# A nanobody at the surface of a YceI-like protein

A tyrosine in a surface loop was the most distinctive residue of the site studied here, on a lipid/polyisoprenoid-binding YceI-like domain-containing protein from Pseudomonadota. A nanobody of 117 residues was varied against this site, with each round applying substitutions to the best design so far. All structures and outcomes came from computation, and none was measured experimentally.

Target sequence: MSTLFPRPFLTLVGLTFVLSTAQAAPAFSAVEQGNYAVDPNHTQMVFSVLHLGFTNYTGFFSNASGTLALDPAQPAESRLSVSIPVGSILTPSTKLTEELKTSEWFDVAHYPKAEFVSSKITQTGTDTADIEGQFTLHGITQPLTLHARFIGAGQNPMNKTYTVGFQATGELKRSAYGIKTYVPMVADKVELSIAGAFEKAK

Starting nanobody: DVQLVESGGGVVQPGGSLRLSCVASGYTVSSLIMGWYRQAPGKEREKVAHIFPDGSTDYADSAKGRFTISRDESKNTVYLQMNSLRPEDTAAYYCRATYGNLVDHYWGQGTLVTVSS

Predicted structure:
């Protein structure tokens, strides 16, 4: 009775190239519903004003605080409230920065905060919405519409906090807020460019 | 640098009139934002009026209808015509010149206006 000889099976180990693909930013529909707080370190409000018809002059505000109740499945149910310390204003000119804080301009001593409270949010595209709200600046409240775009969301690798980011634009007339100095030689129209970062509350 | 000298202040009864003058040297008044400001005792300095290079003007609410800012380029002078004066118009009045950069302001030394019976 002969024994079976096992034949060695030659296994060809193929070299497999693993193609790493860049991860796409998550869709807005996949963003976590919940309550968020403004991240003051990654939220900026940039303003631009046409100076004498020749150039746009730029400055910004920082240290915003506030809340976002976010519902990605029903964006119209979302609510935004933001407070901005007006004394955070900065321009490329130290003299102009201090001038803007005076009673001729923002009058920071009497009106230290600007506030935006959303009243109606309308989705305008897959990643875009119009945020209608009431903006209080210089003690005067006027309607303001922000045009927002979702940028991205995910866990912040530095602090493990779920974070959502938006870019927004808007415009206003500063005379409507009683800041009339040098209108129209320094333009009445103020253009806004806003980066908003929000951290999910625990 | 522009230099500014005010004149025309004085004592006047309520309902009276004064004309303030601000003579500039070093720059042409039509190339600058020219303004009148005032400061009453214990109060902050406040705008009264501006005249811009294009000839347009603005006024504080307290001055509208009573005060007129104007200029005479041949004399390099800015005026404030003050009519229907009231006791609350009592202040030191200052001429200010502002360059197109909006941050370089130059002041005169002021002229005193007193409105009293």

Numbering ran sequentially along each chain, not by an antibody scheme. In the starting model, that tyrosine, target Y182, lay against binder I33 in CDR1, H50 and F52 in CDR2, and L102 in CDR3. Binder R96 hydrogen-bonded to it and formed a salt bridge with target E104, which also hydrogen-bonded to framework residue Y37. Binder V103, D104 and H105 in CDR3 faced a target helix carrying K95, L96 and E99.

## The surroundings of target Y182

In the first round, F52Y/G100L appeared inconsequential for predicted binding. Binder Y52 kept the packing against target Y182 and M185 and added a hydrogen bond to the Y182 backbone, while binder L100, in CDR3, only grazed the target. The extra bond brought no evident net benefit, and the starting design was retained.

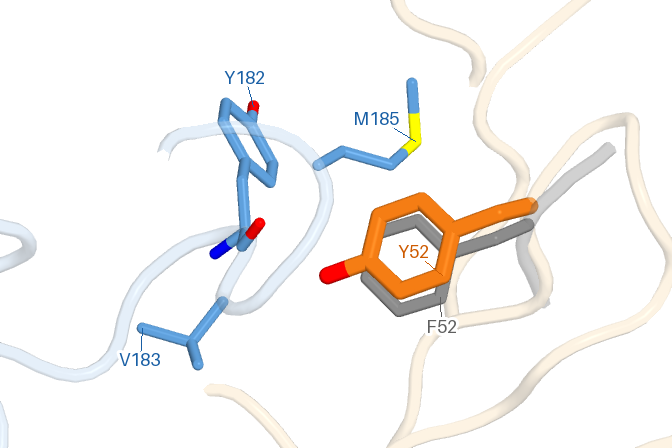
F52Y beside target Y182, V183 and M185, with the old side chain in gray, the new one in orange and target residues in blue. Only one of the repeated predictions is pictured each time, with dashes for its possible hydrogen bonds; a bond that most other predictions lack is treated as absent in the text.

Introduced into the starting design, R96Y/T98P produced a large loss in predicted binding and was discarded. The variant could not be placed reliably, so any explanation was an inference. Tyrosine could not reproduce the salt bridge from binder R96 to target E104, and proline may have distorted CDR3 where T98 had only brushed target Y182.

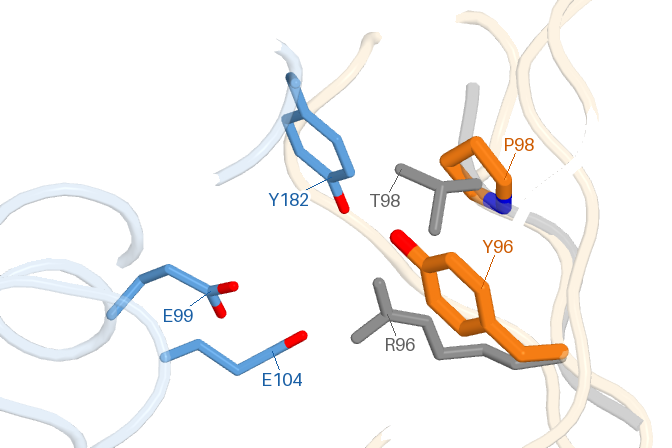
R96Y/T98P laid onto the earlier design's pose, with target E99, E104 and Y182.

Due to I33E/F52W, the modelled interaction was severely undermined, and the pair was dropped. Both original residues had rested against target Y182, but the variant had no dependable pose. A charge in place of isoleucine, a bulkier ring at binder position 52, or both may have disturbed this hydrophobic contact.

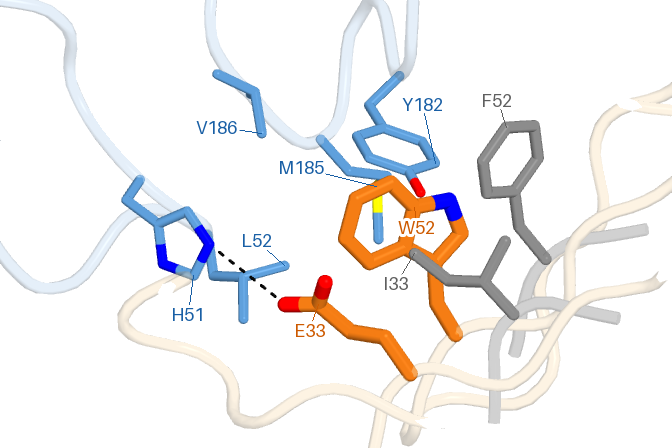
I33E/F52W with target H51, L52, Y182, M185 and V186.

The predicted effect of F52W/T98V on binding was detrimental, leaving the starting design in place. The pose was again uncertain. Because valine resembles threonine in size and binder T98 had made little contact, the tryptophan was the likelier cause, although it was not tested alone.

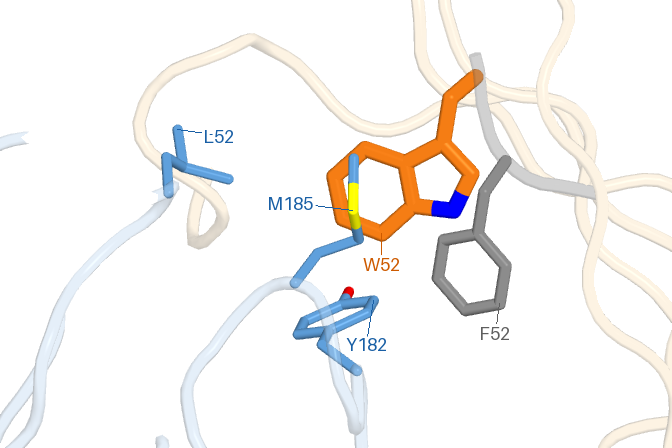
F52W with target L52, Y182 and M185.

With F52M/G100F, computed binding improved, and the variant became the best design so far. Binder M52 packed against target M185, now joined by binder I33, while F100 made a backbone hydrogen bond to target H51, which the glycine had scarcely reached. Either the flexible methionine or the new CDR3 anchor could have been responsible.

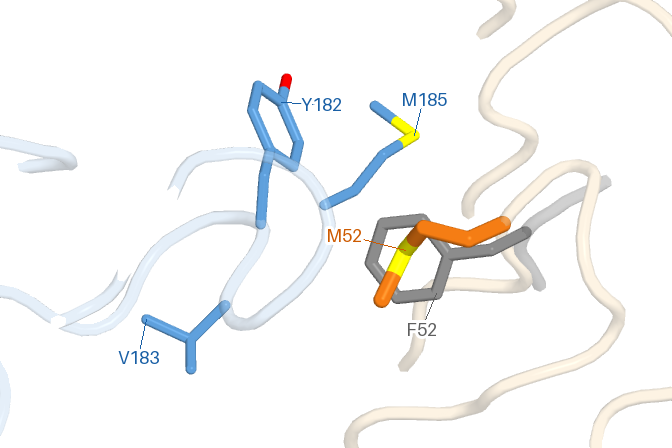
F52M with target Y182, V183 and M185.

## The target helix and the CDR2 face

Predicted affinity for S56M/V103F was improved, and both substitutions were carried forward. In CDR2, M56 packed against target P184, which serine had only skimmed. Binder F103 met the same helical residues as valine, target K95, L96 and E99, and binder L102 gained contact with target H51. The larger side chains plausibly buried more nonpolar surface on both parts of the site.

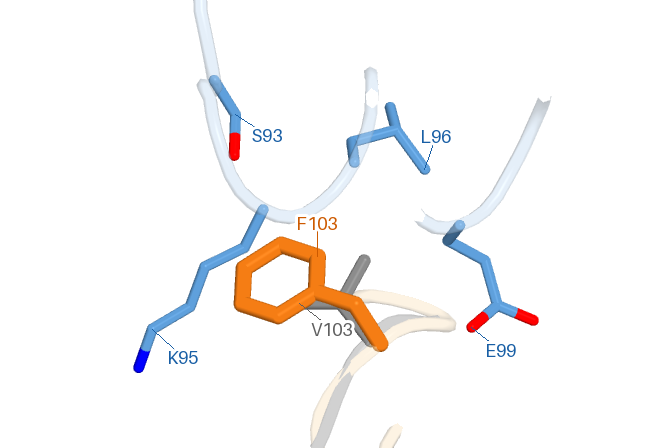
V103F with target S93, K95, L96 and E99.

H50Y/F103Y appeared beneficial to modelled binding and was also adopted. Binder Y50 still lay against target Y182, as histidine had, and added a hydrogen bond to its backbone. Binder Y103 kept the helix contacts of phenylalanine. The longer reach of Y50 offered the most visible explanation, but the round did not separate the two substitutions.

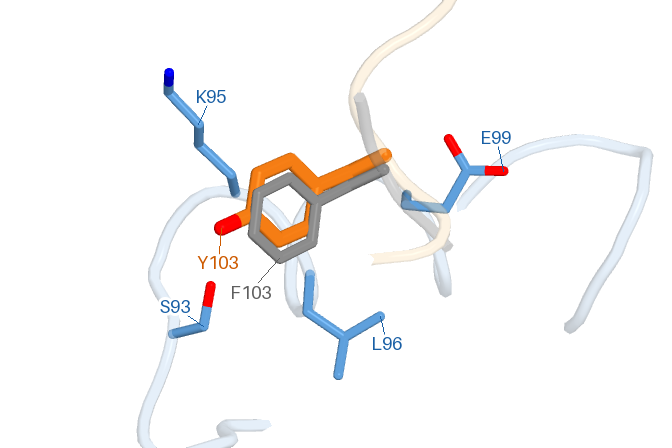
F103Y with target S93, K95, L96 and E99.

Introduced into the best design so far, M52W/D54N produced a steep fall in predicted binding and was rejected. Binder W52 added target L52 to the methionine's contacts with Y182 and M185, and binder N54 just reached M185, where aspartate had had no steady partner. However, a salt bridge that had by then formed between binder D58 and target K180 disappeared, suggesting that the indole was accommodated at a cost elsewhere in CDR2.

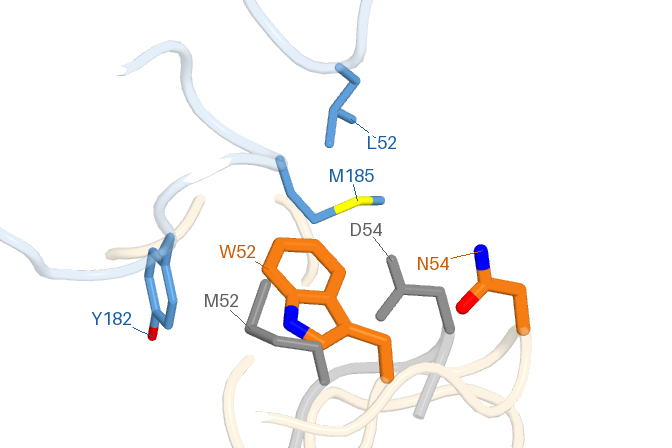
M52W/D54N with target L52, Y182 and M185.

Due to M52W/Y103F, the computed interaction was greatly weakened, and neither change was kept. Binder W52 again reached target L52, and binder F103 added target S93 to its helix contacts. Yet target Y182 lost its packing with binder I33 and its backbone hydrogen bond to Y50, and the salt bridge to target K180 broke again.

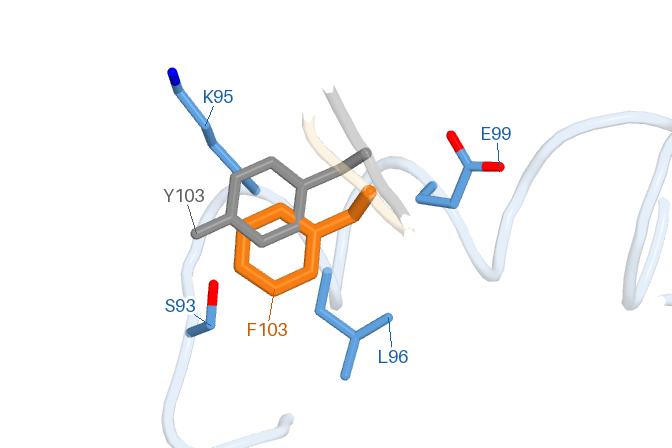
Y103F with target S93, K95, L96 and E99.

The effect of M52W/N101Q on predicted binding was strongly detrimental, so this pair was also set aside. Binder W52 made the same contacts as before, while Q101 gave up the asparagine's faint contact with target L96. The pose shifted, bringing binder F100 onto target Y182 and V186, and binder D58 once more parted from target K180.

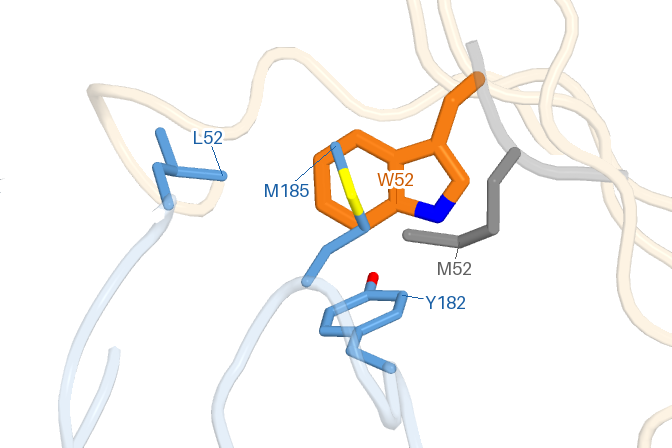
M52W with target L52, Y182 and M185.

With N101Q/Y103F, modelled binding deteriorated against the best design so far, which was retained. Binder Q101 had no stable partner, and F103 lost contact with target E99, although binder D104 gained a salt bridge to target K95. Each substitution had fared much worse when paired with M52W, which implicated the tryptophan in those larger losses.

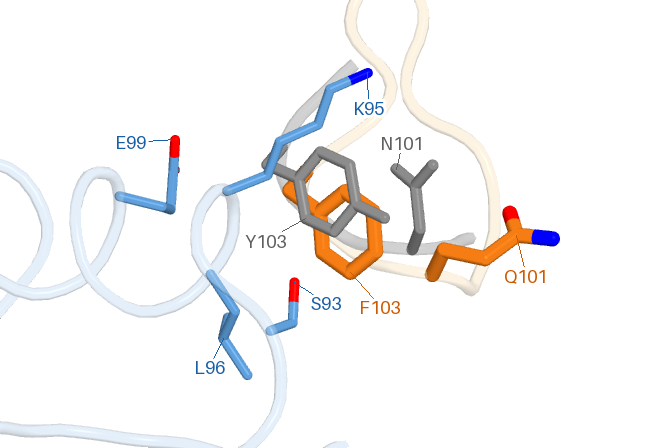
N101Q/Y103F with target S93, K95, L96 and E99.

## The hydrophobic patch and its charged neighbours

Expected affinity for D54I/L102F was improved, making this the best design so far. Binder I54 settled against target P184 and M185, a nonpolar surface that aspartate had not engaged. Binder F102 kept the leucine's contacts with target Y182 and V186 but exchanged target L96 and W105 for H51 and L52. Better hydrophobic complementarity at either position could have accounted for the gain.

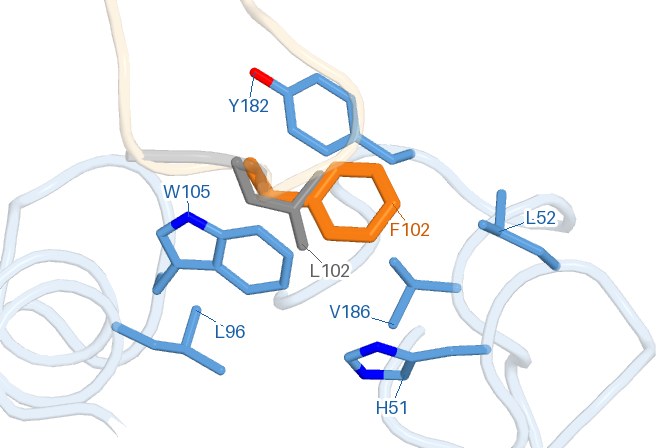
L102F with target H51, L52, L96, W105, Y182 and V186.

P53L/D104Q appeared highly detrimental to predicted binding and was not adopted. Binder L53 touched target M185 as proline had, but neighbouring I54 lost its packing and D58 its salt bridge. The rigid proline may therefore have held CDR2 in shape. Binder Q104 also lacked the aspartate's charge and its slight contact with target K95.

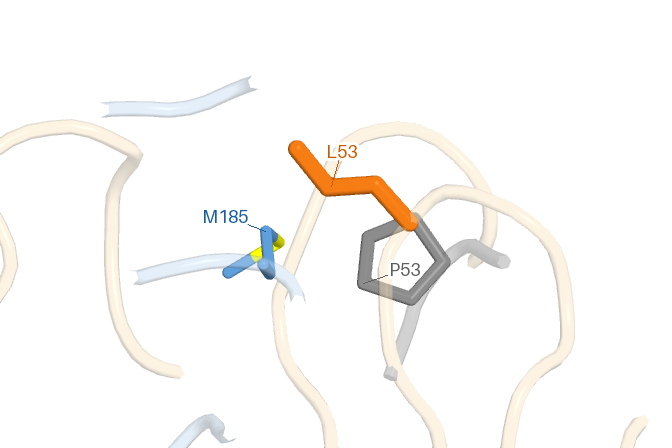
P53L with target M185.

Introduced into the same design, Y50F/Y103R produced a large loss in computed binding and was discarded. No trustworthy pose emerged. Binder F50 lacked the hydroxyl for bonding to the target Y182 backbone, and R103 may have brought a positive charge close to target K95, but neither explanation could be confirmed.

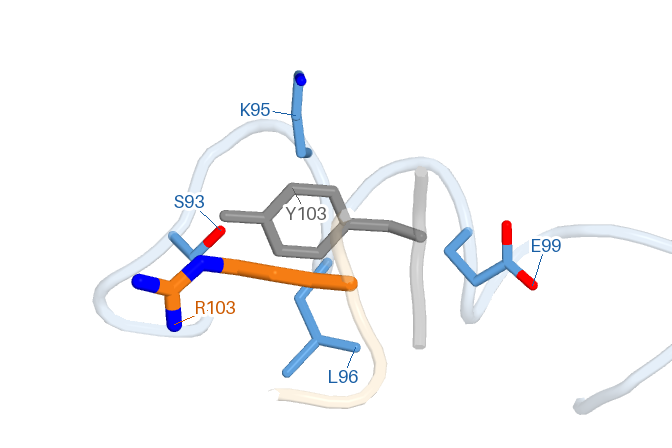
Y103R with target S93, K95, L96 and E99.

Due to Y50H/M52F, which restored two starting residues, the predicted interaction was sharply undermined, so Y50 and M52 stayed. Both restored side chains still packed against target Y182, but the hydrogen bond to its backbone was gone. Binder P53, I54 and D58 also lost contact with target M185, P184 and K180, respectively, suggesting that positions 50 and 52 together helped seat CDR2.

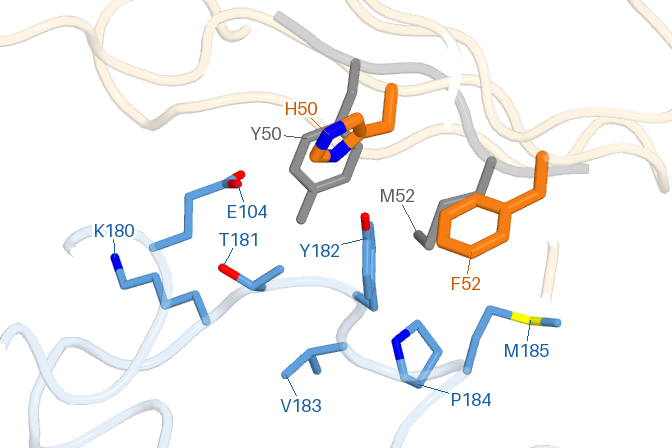
Y50H/M52F with target E104 and the loop from K180 to M185.

The modelled effect of F102W/H105Y on binding was strongly unfavorable, and the pair was dropped. Binder W102 traded target L52 for L96, while binder Y105 lost the histidine's hydrogen bond to target E99 and hardly reached that residue. The missing bond, a poorly fitting indole, or both could have caused the decline.

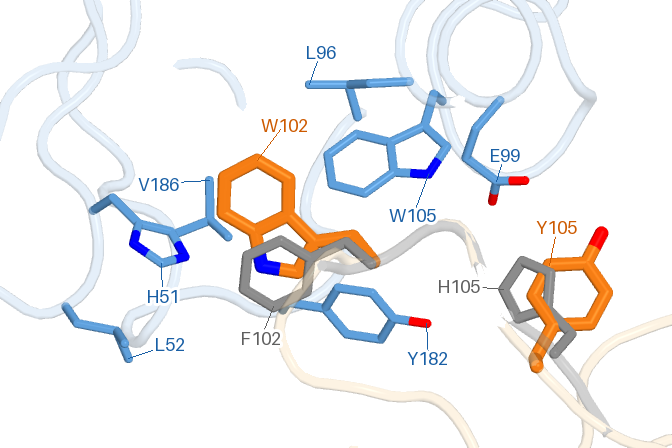
F102W/H105Y with target H51, L52, L96, E99, W105, Y182 and V186.

With D58E/F100W, predicted binding held roughly steady, and the best design so far remained unchanged. Binder E58 preserved the salt bridge to target K180, and W100, like phenylalanine, only grazed target L52. Conserving the charge and enlarging a side chain with little contact apparently altered little.

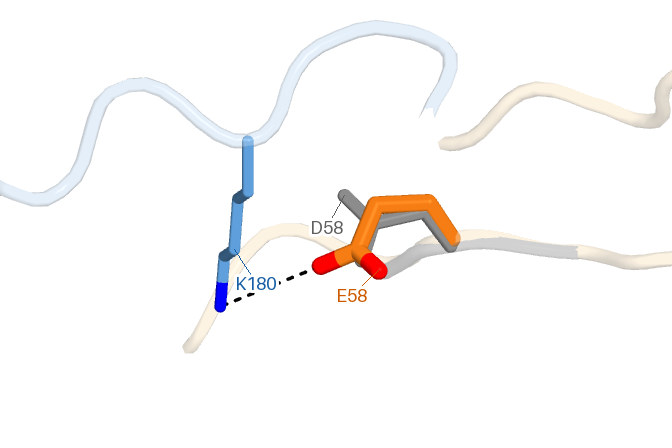
D58E with target K180.

## The interface as a whole

The best design overall came from the twelfth round and carried H50Y/F52M/D54I/S56M/G100F/L102F/V103Y. It was predicted to bind far better than the starting nanobody, and its interface was modelled with confidence.

Final nanobody: DVQLVESGGGVVQPGGSLRLSCVASGYTVSSLIMGWYRQAPGKEREKVAYIMPIGMTDYADSAKGRFTISRDESKNTVYLQMNSLRPEDTAAYYCRATYFNFYDHYWGQGTLVTVSS

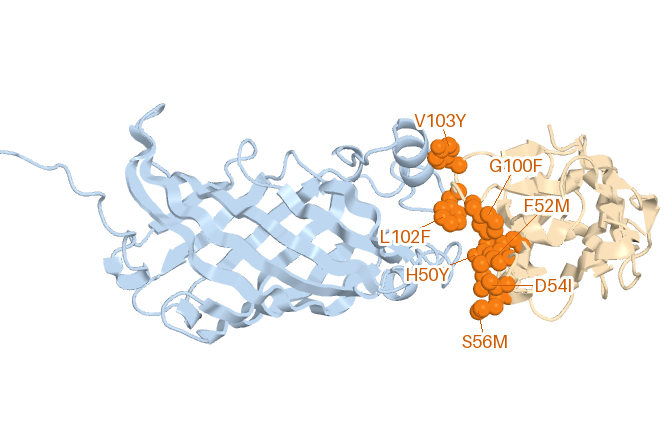
The final complex, with the target in pale blue, the binder in pale orange and side chains that differ from the start as orange spheres.

The predictions favored a binder that surrounded target Y182 with an aliphatic residue at 33, methionine at 52 and phenylalanine at 102, while tyrosine at 50 hydrogen-bonded to its backbone. Target P184 and M185 suited a nonpolar CDR2 surface, supplied by binder P53, I54 and M56. The target helix suited an aromatic ring at binder position 103, probably tyrosine, and a hydrogen-bonding histidine at 105. Binder R96 and Y37 provided polar partners for target E104, and either acidic residue at binder position 58 paired with target K180.

Because substitutions were always paired, individual preferences remained inferences. The most consistent warning was against tryptophan at binder position 52. The predictions also disfavored variants that placed a charge at 33 or 103, replaced P53, or gave up the polar bonds of Y50, R96 or H105.